The target is a GIY-YIG nuclease family protein from an unclassified Mesorhizobium.

Target sequence: MRFYEYVYFIKPVGMDGPVKIGCTIDVQKRLRELEKSSPMQLEVAAFVRGGLGLERKLHAYFQASHSHGEWFHRSIALAHLIEKLRNGVAISDAIDLSGVKILRSGVLAASVRELRPDLFEVA

Starting nanobody binder, numbered sequentially along the chain: EVQLVESGGGVVQPGGSLRLSCVASRIDFDIDIMAWYRQTPGNQRDWLATISYNGFAIYADSVKGRFTVSRDNAKNTVYLQMNSLRPEDTALYYCRDQDNNYWGQGTLVTVSS

Structure prediction before any mutation:
Amino acid sequence: MRFYEYVYFIKPVGMDGPVKIGCTIDVQKRLRELEKSSPMQLEVAAFVRGGLGLERKLHAYFQASHSHGEWFHRSIALAHLIEKLRNGVAISDAIDLSGVKILRSGVLAASVRELRPDLFEVA
Amino acid sequence: EVQLVESGGGVVQPGGSLRLSCVASRIDFDIDIMAWYRQTPGNQRDWLATISYNGFAIYADSVKGRFTVSRDNAKNTVYLQMNSLRPEDTALYYCRDQDNNYWGQGTLVTVSS
Repeated sequence: MRFYEYVYFIKPVGMDGPVKIGCTIDVQKRLRELEKSSPMQLEVAAFVRGGLGLERKLHAYFQASHSHGEWFHRSIALAHLIEKLRNGVAISDAIDLSGVKILRSGVLAASVRELRPDLFEVA
Repeated sequence: EVQLVESGGGVVQPGGSLRLSCVASRIDFDIDIMAWYRQTPGNQRDWLATISYNGFAIYADSVKGRFTVSRDNAKNTVYLQMNSLRPEDTALYYCRDQDNNYWGQGTLVTVSS
């Protein structure tokens, strides 16, 4: 049985950002959960198949635009990514994540980064 | 190999409705993200709608409220219900398996008075 996580891009209705980049197995349920704590109506701008690895790379790629939690300010690059995805461009072609580095022990580095972010540099 | 076959296109008057079908020949269909696009001659394909394996859907602003995507995973079929059709909806309509990047050959919709 295939495992079906989605990486999603959620934003307020009628605005281009901020954008929440997250991972879930049920996009509709996640949207409802987020709306319960949001003063604004939210919408899913795009979603693609992908798991925590893709989510973490996207978070790292857009780190300069980070607001709080998993929310990112609108940037030209983020808006352009969403538009490419909506136009049918595969995620691997829409954004070049090859420059996003995970430290020597990828799984360990991801866990240690959550506990000790001061130990990691973005290359 | 996966084949996607669209059907249900035809000629309809403005304000009319059509239901398009897309039948897939692959058992993994019931778990794939599926989408609808359309294309007019000389232009790039325009995205219309995307649907998750469990039925969650998003729509382009140009069709929101008029078009509804749905799926019947037991039949390996995705539907596009098109209501309140306008002449500018005239196009070749494509089904796409987003996860495998397969495209159908399209079904023609003509909206003409």

Every structure and effect reported here comes from a computed prediction of the interface, not from measurement.

Problem. Binder Phe56 lies against target Val27, Gln28, Leu31, Val44 and Phe47, and binder Ile58 shares the last two. Binder Arg96 hydrogen-bonds to the backbone of target Gly88. With F56T, I58F and R96D, is predicted binding up, down or flat?

Solution. Down, sharply. The binder shifts: Thr56 meets target Thr24, Ile25, Lys29 and Glu33, Phe58 meets target Phe3, Asp26 and Lys29, and Asp96 has no steady partner. Losing both the hydrophobic patch and the Gly88 bond probably explains the fall. The starting design remains the template, the best so far, on which each step builds.

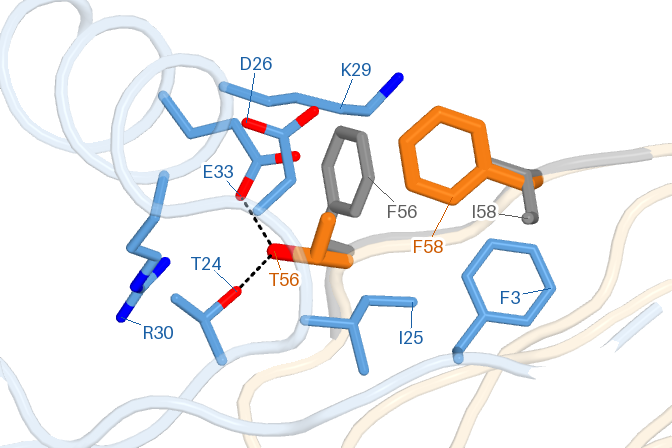
F56T and I58F near target Ile25, Asp26 and Lys29, with the old binder laid onto the new pose, old side chains gray, new ones orange and target residues blue. Only one of the repeated predictions is pictured each time, with dashes for its possible hydrogen bonds; the text counts only contacts that most of the models share.

Problem. Binder Asp32, in CDR1, forms a salt bridge with target Arg2. True or false: the D32N variant and the template are predicted to bind about equally?

Solution. True. Neutral Asn32 gives up the bridge and only grazes target Arg49, suggesting that this charge pair contributes little. The template is unchanged.

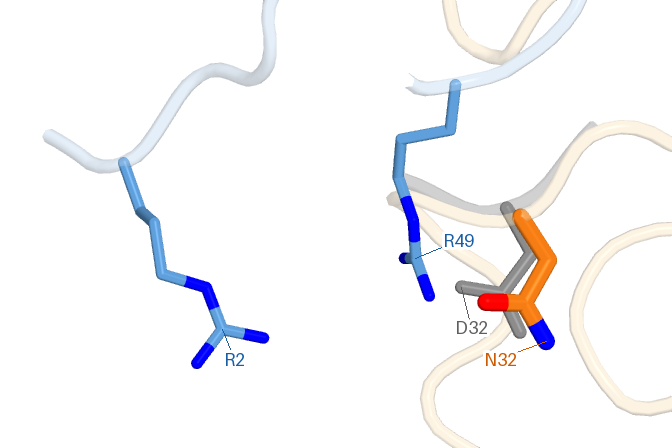
D32N with target Arg2 and Arg49.

Problem. Binder Ile51 grazes target Phe47, binder Tyr59 grazes target Arg86, and binder Phe56 covers the hydrophobic patch. If I51V, F56E and Y59N were made, would you expect a stronger or weaker binder?

Solution. Far weaker in the prediction, with no reliable placement on the target. Putting charged glutamate against nonpolar side chains is a plausible cause, though this step does not isolate it. The template stays.

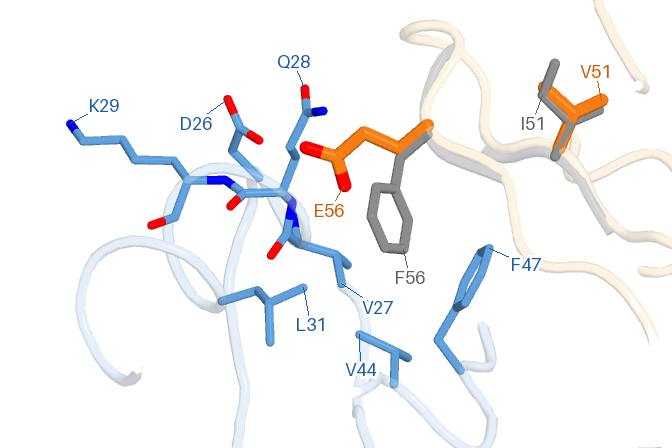
F56E and I51V laid onto the earlier pose, near target Val27, Val44 and Phe47.

Problem. Binder Asp28 brushes target Arg2, binder Ser52 rests on target Phe47, and binder Arg96 holds target Gly88. Say we introduce D28Y, S52R and R96Y. Gain, loss or no real change in modelled binding?

Solution. A large loss, so none is kept. The pose becomes uncertain. Arginine may be too long for the space serine occupies, and the Gly88 bond may also suffer.

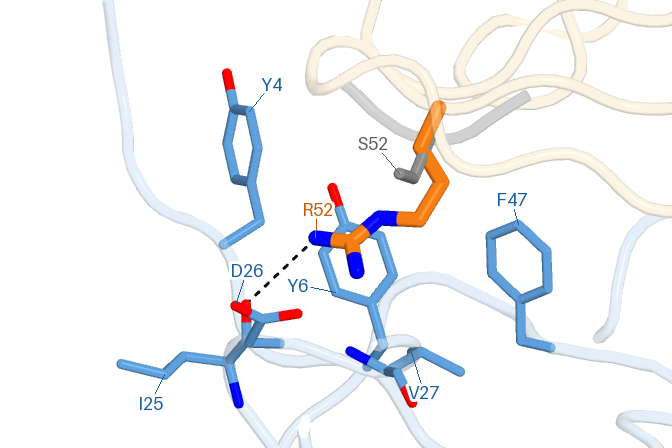
S52R with target Tyr6, Val27 and Phe47.

Problem. D28E, F56W and Q98F alter the binder's light contact with target Arg2, its ring on the hydrophobic patch and its hydrogen bond to the backbone of target Phe47, respectively. Would the variant be a stronger or weaker candidate?

Solution. Much weaker, the prediction suggests, and no dependable pose emerges. Tryptophan may overfill the patch, while phenylalanine cannot make glutamine's side-chain hydrogen bond. The template stands.

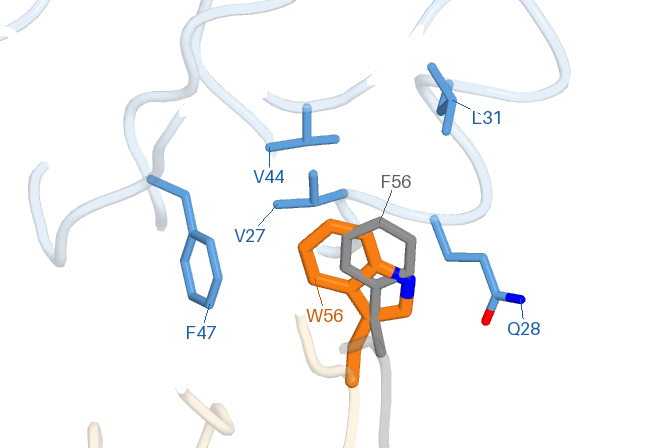
F56W with target Val27, Gln28, Leu31, Val44 and Phe47.

Problem. Binder Tyr53, in CDR2, leans on target Tyr4 and Tyr6, and its backbone hydrogen-bonds to Tyr6. Up, down or flat: how does Y53S affect computed binding?

Solution. Up. Ser53 keeps the backbone bond and adds a side-chain hydrogen bond to target Tyr6. A small polar group seems to suit this spot better than a bulky ring. Y53S enters the template.

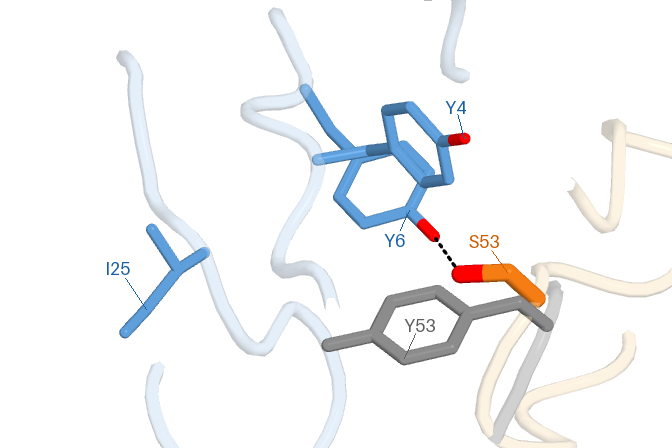
Y53S with target Tyr4, Tyr6 and Ile25.

Problem. Binder Thr50 touches target Phe47, binder Ser52 touches target Tyr6 and Phe47, and binder Ala57 has no steady partner. True or false: a variant with T50F, S52T and A57T binds about as well as the template in the model?

Solution. False; it is predicted to bind better, and all three are carried forward. Positions 50 and 52 keep their partners while offering more nonpolar surface, which may improve packing on target Phe47. Thr57 remains unengaged. Binder Asp32 gains contacts with target Tyr4 and Tyr6, though the hydrogen bonds from binder Tyr37 to target Gly88 and from the Ser53 backbone to target Tyr6 disappear. No single substitution can take the credit.

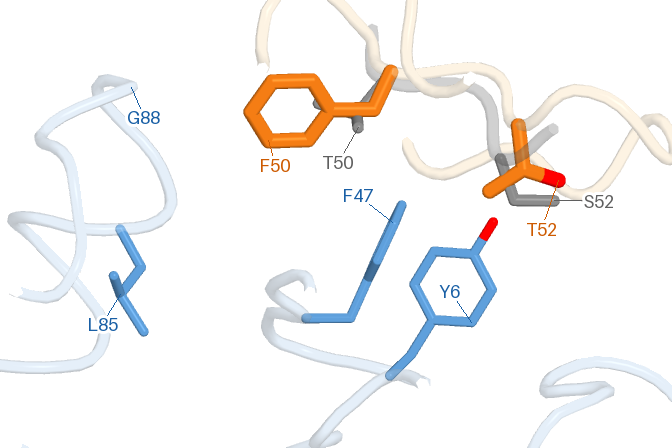
S52T and T50F with target Tyr6, Phe47, Leu85 and Gly88.

Problem. Binder Asn101, in CDR3, makes no lasting contact with the target. If N101P were made, would you call the result a stronger or weaker binder?

Solution. Neither; predicted binding is comparable, and the template is retained. Proline also stays clear of the target. Contacts elsewhere rearrange, mainly around target Arg86 and Asn87, and the gains and losses apparently cancel.

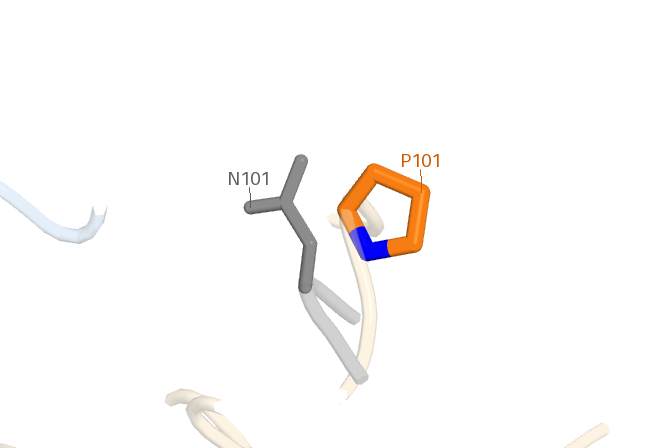
N101P, with the old binder laid onto the new pose and no target residue near enough to draw.

Problem. Binder Asn54 just reaches target Ile25 and Asp26. Say we put N54E into the binder. Gain, loss or no real change?

Solution. A predicted loss, so Asn54 stays. Glu54 only brushes target Tyr6. Despite some new contacts nearby, binder Asp30 loses its salt bridge to target Arg2, and binder Asp32 its hydrogen bond to target Tyr6. An added negative charge near target Asp26 may unsettle these loops.

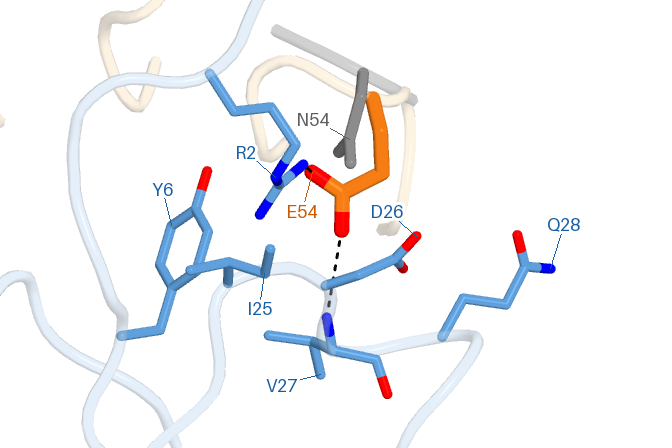
N54E with target Tyr6, Ile25 and Asp26.

Problem. Binder Arg96, in CDR3, donates a hydrogen bond to the backbone of target Gly88. Would R96Q make a stronger or weaker candidate for binding?

Solution. Weaker, it seems from the model, and it is dropped. Gln96 scarcely reaches Gly88. Binder Tyr37 picks up a bond there, but binder Asp61 loses its salt bridge to target Arg86. Arginine's long reach probably matters at this edge of the interface.

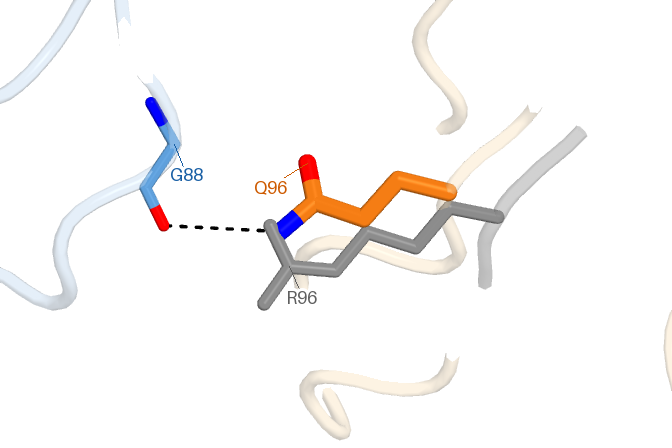
R96Q with target Gly88.

Problem. Binder Asp30 pairs with target Arg2 and bonds through its backbone to target Tyr4. Binder Thr52 sits on target Tyr6 and Phe47, and binder Ser53 skims target Tyr4. With D30E, T52F and S53V, is predicted binding up, down or flat?

Solution. Far down, leaving the template in place. The pose moves, with Glu30 grazing target Met1, Phe52 lying on target Val27 and Phe47, and Val53 disengaged. A ring at 52 may push the binder aside, consistent with the earlier loss involving arginine there, but neither is tested alone.

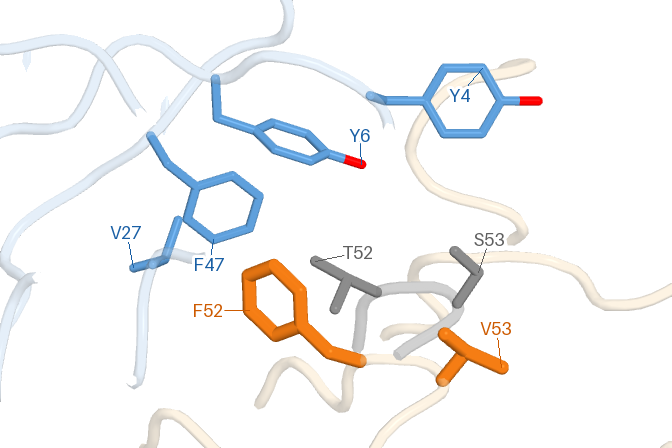
T52F and S53V with target Tyr4, Tyr6, Val27 and Phe47.

Problem. Binder Asn54 skims target Ile25 and Asp26, the backbone of binder Tyr59 bonds to target Arg86, and binder Arg96 bonds to target Gly88. True or false: N54K, Y59Q and R96T together leave expected binding about equal?

Solution. False; predicted binding is far worse, and none is kept. Lys54 and Gln59 make only glancing contacts, Thr96 makes no steady one, and salt bridges to target Arg2 and Arg86 vanish. Shortening residue 96 probably contributes, as with R96Q.

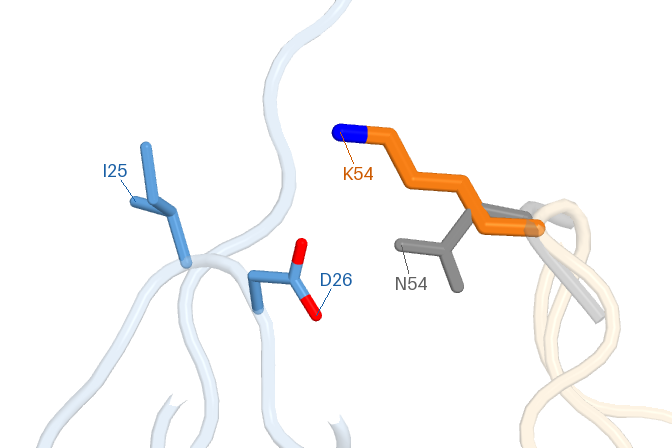
N54K with target Ile25 and Asp26.

Problem. Binder Asn54 and Tyr59 have those same contacts, while binder Phe56 covers target Val27, Gln28, Val44 and Phe47. If N54T, F56V and Y59A were made, would the binder be stronger or weaker?

Solution. Much weaker as computed, with no trustworthy pose. Valine is hydrophobic but may be too small to span the patch, and the other substitutions could add to the damage. The template holds.

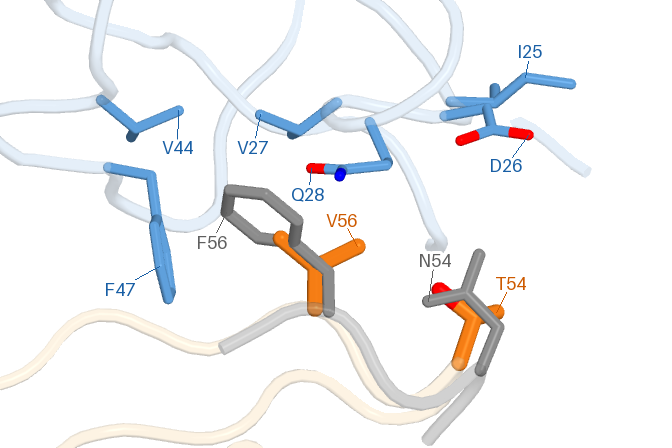
F56V and N54T with target Asp26, Val27, Val44 and Phe47.

Problem. Binder Asp30 engages target Arg2 and Tyr4, binder Ile58 rests on target Val44 and Phe47, and binder Arg96 bonds to target Gly88. Say we make D30Y, I58L and R96Y. Gain, loss or no real change?

Solution. A loss in predicted binding, so the template stays. Leu58 keeps isoleucine's partners, but Tyr30 lies against target Arg2 and Tyr4 without the polar bonds, and Tyr96 loses hold of the target. The missing polar contacts look the likelier cause.

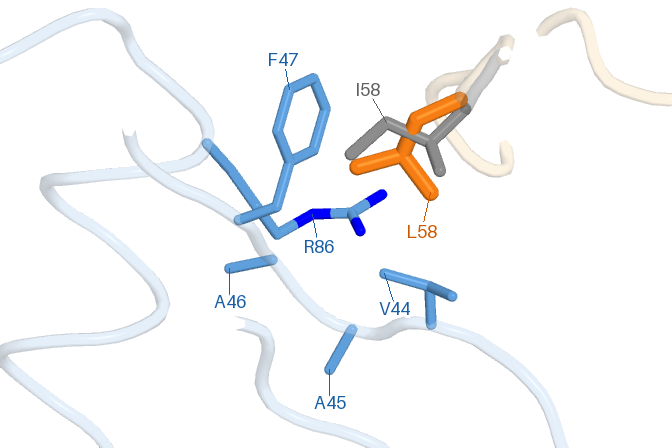
I58L with target Val44, Phe47 and Arg86.

Problem. Binder Phe29 and Asn101 have no steady target partners, while binder Asp99 forms a salt bridge with target Arg49. Would F29G, D99S and N101P give a stronger or weaker candidate?

Solution. Stronger, by the prediction, and all three join the template. None of the new residues steadily touches the target, so direct contacts do not explain the gain. Binder Tyr37 gains hydrogen bonds to the backbones of target Arg86 and Gly88 as some other contacts lapse. Glycine loosens a backbone and proline restricts it, so altered loop shape is a possible reason, although N101P alone makes little difference.

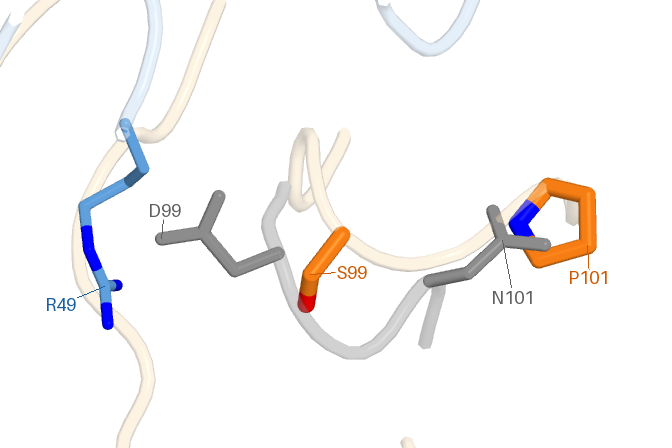
D99S and N101P with target Arg49.

Problem. Binder Ile33 nestles against target Tyr6 and Phe47, binder Ser53 skims target Tyr4, and binder Phe56 covers the hydrophobic patch. Up, down or flat: what do I33T, S53A and F56S do to modelled binding?

Solution. Down, steeply, and they are discarded. The binder cannot be placed with confidence. Exchanging two hydrophobic side chains for small polar ones probably strips away much of the packing around target Phe47.

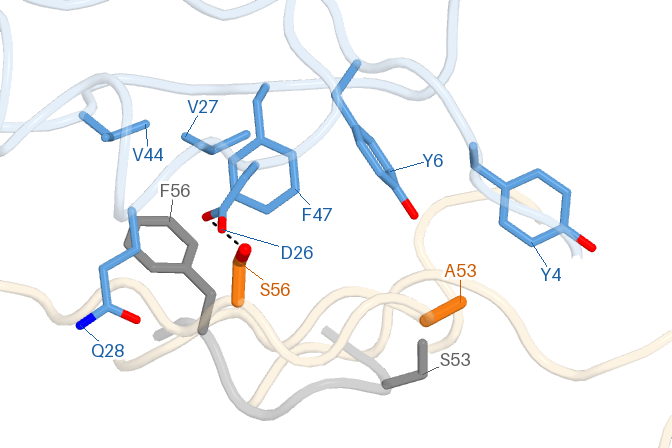
F56S and S53A with target Tyr4, Tyr6, Val27 and Phe47.

Problem. I33F alone changes the binder residue that rests on target Tyr6 and Phe47. True or false: the variant and the template are expected to bind about equally?

Solution. False; the variant is predicted to bind far worse and has no convincing pose. Since both side chains are hydrophobic, shape is the likely issue: a broad ring may not fit where branched isoleucine does. Ile33 stays.

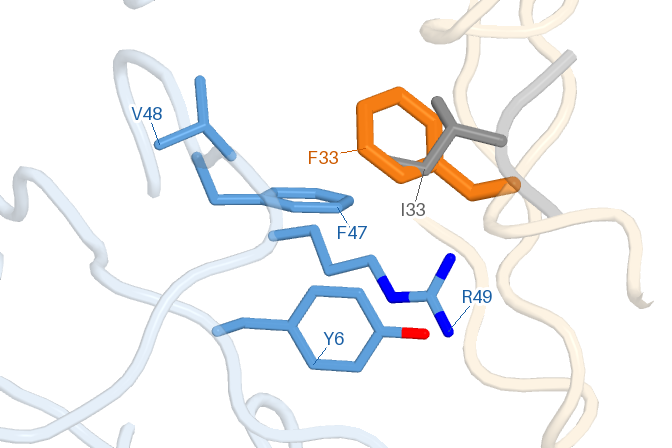
I33F with target Tyr6, Phe47, Val48 and Arg49.

Problem. Binder Phe56 and Ile58 share target Val44 and Phe47, and binder Arg96 both touches and bonds to target Gly88. If F56Y, I58L and R96Y were made, would you expect a stronger or weaker binder?

Solution. Far weaker in the model, so the template is kept. Leu58 and Tyr96 preserve the old contacts, but Tyr56 no longer reaches target Val44, and binder Lys64 loses its salt bridge to target Glu43. The added hydroxyl at 56 may suit the nonpolar patch poorly, though these modest changes hardly explain so large a drop.

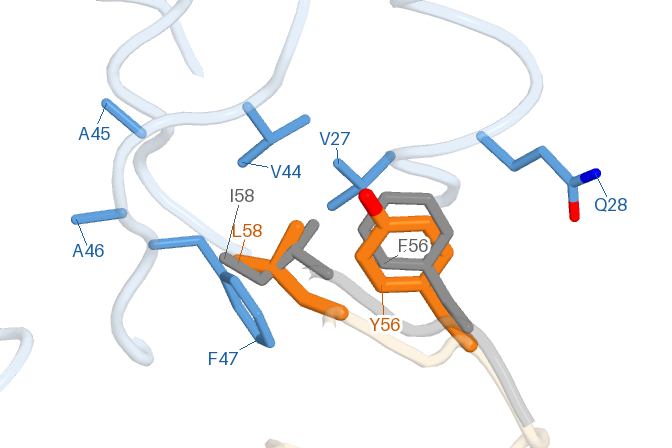
F56Y and I58L with target Val27, Gln28, Val44 and Phe47.

Problem. Binder Asp32 now touches target Tyr4, hydrogen-bonds to target Tyr6 and forms a salt bridge with target Arg49. Say we introduce D32W. Gain, loss or no real change?

Solution. A large predicted loss, and Asp32 stays. The binder shifts, leaving Trp32 only brushing target Tyr4. Added bulk and lost polar bonds probably both count. The harmless D32N differs in two ways: it preserves size, and it is made on an earlier template where Asp32 has fewer partners.

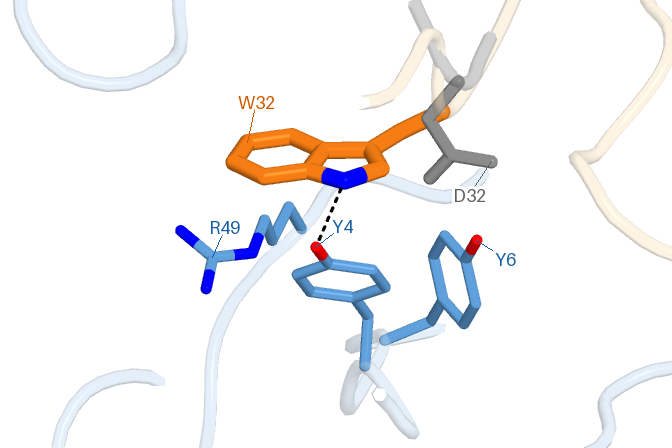
D32W with target Tyr4, Tyr6 and Arg49.

The best design overall carries F29G, T50F, S52T, Y53S, A57T, D99S and N101P. It is predicted to bind far better than the start, and its interface is modelled with confidence.

Final sequence: EVQLVESGGGVVQPGGSLRLSCVASRIDGDIDIMAWYRQTPGNQRDWLAFITSNGFTIYADSVKGRFTVSRDNAKNTVYLQMNSLRPEDTALYYCRDQSNPYWGQGTLVTVSS

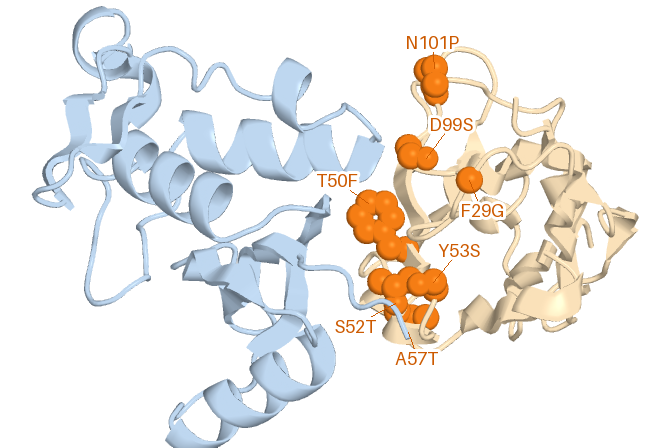
The final complex, with the target pale blue, the binder pale orange and side chains that differ from the start as orange spheres.

Against this target, the predictions favor a close hydrophobic fit around its Phe47, supplied by binder Ile33, Phe50, Thr52, Phe56 and Ile58. Every variant replacing Phe56 fares far worse, although each carries other substitutions too. At binder position 53, serine is preferred to tyrosine.

Around that core, they favor specific polar contacts. Binder Asp30 and Asp32 engage target Tyr4, Tyr6 and Arg49. Binder Tyr37 and the long Arg96 donate hydrogen bonds to the target backbone at Arg86 and Gly88, with binder Trp47 lying against Arg86, while binder Lys64 pairs with target Glu43. Some salt bridges appear dispensable, including that of binder Asp99.

The predictions argue against large rings at binder positions 32 and 33, glutamate at 54 and a shorter side chain at 96. Less directly, they also discourage bulk at 52 and any of the tested departures from phenylalanine at 56.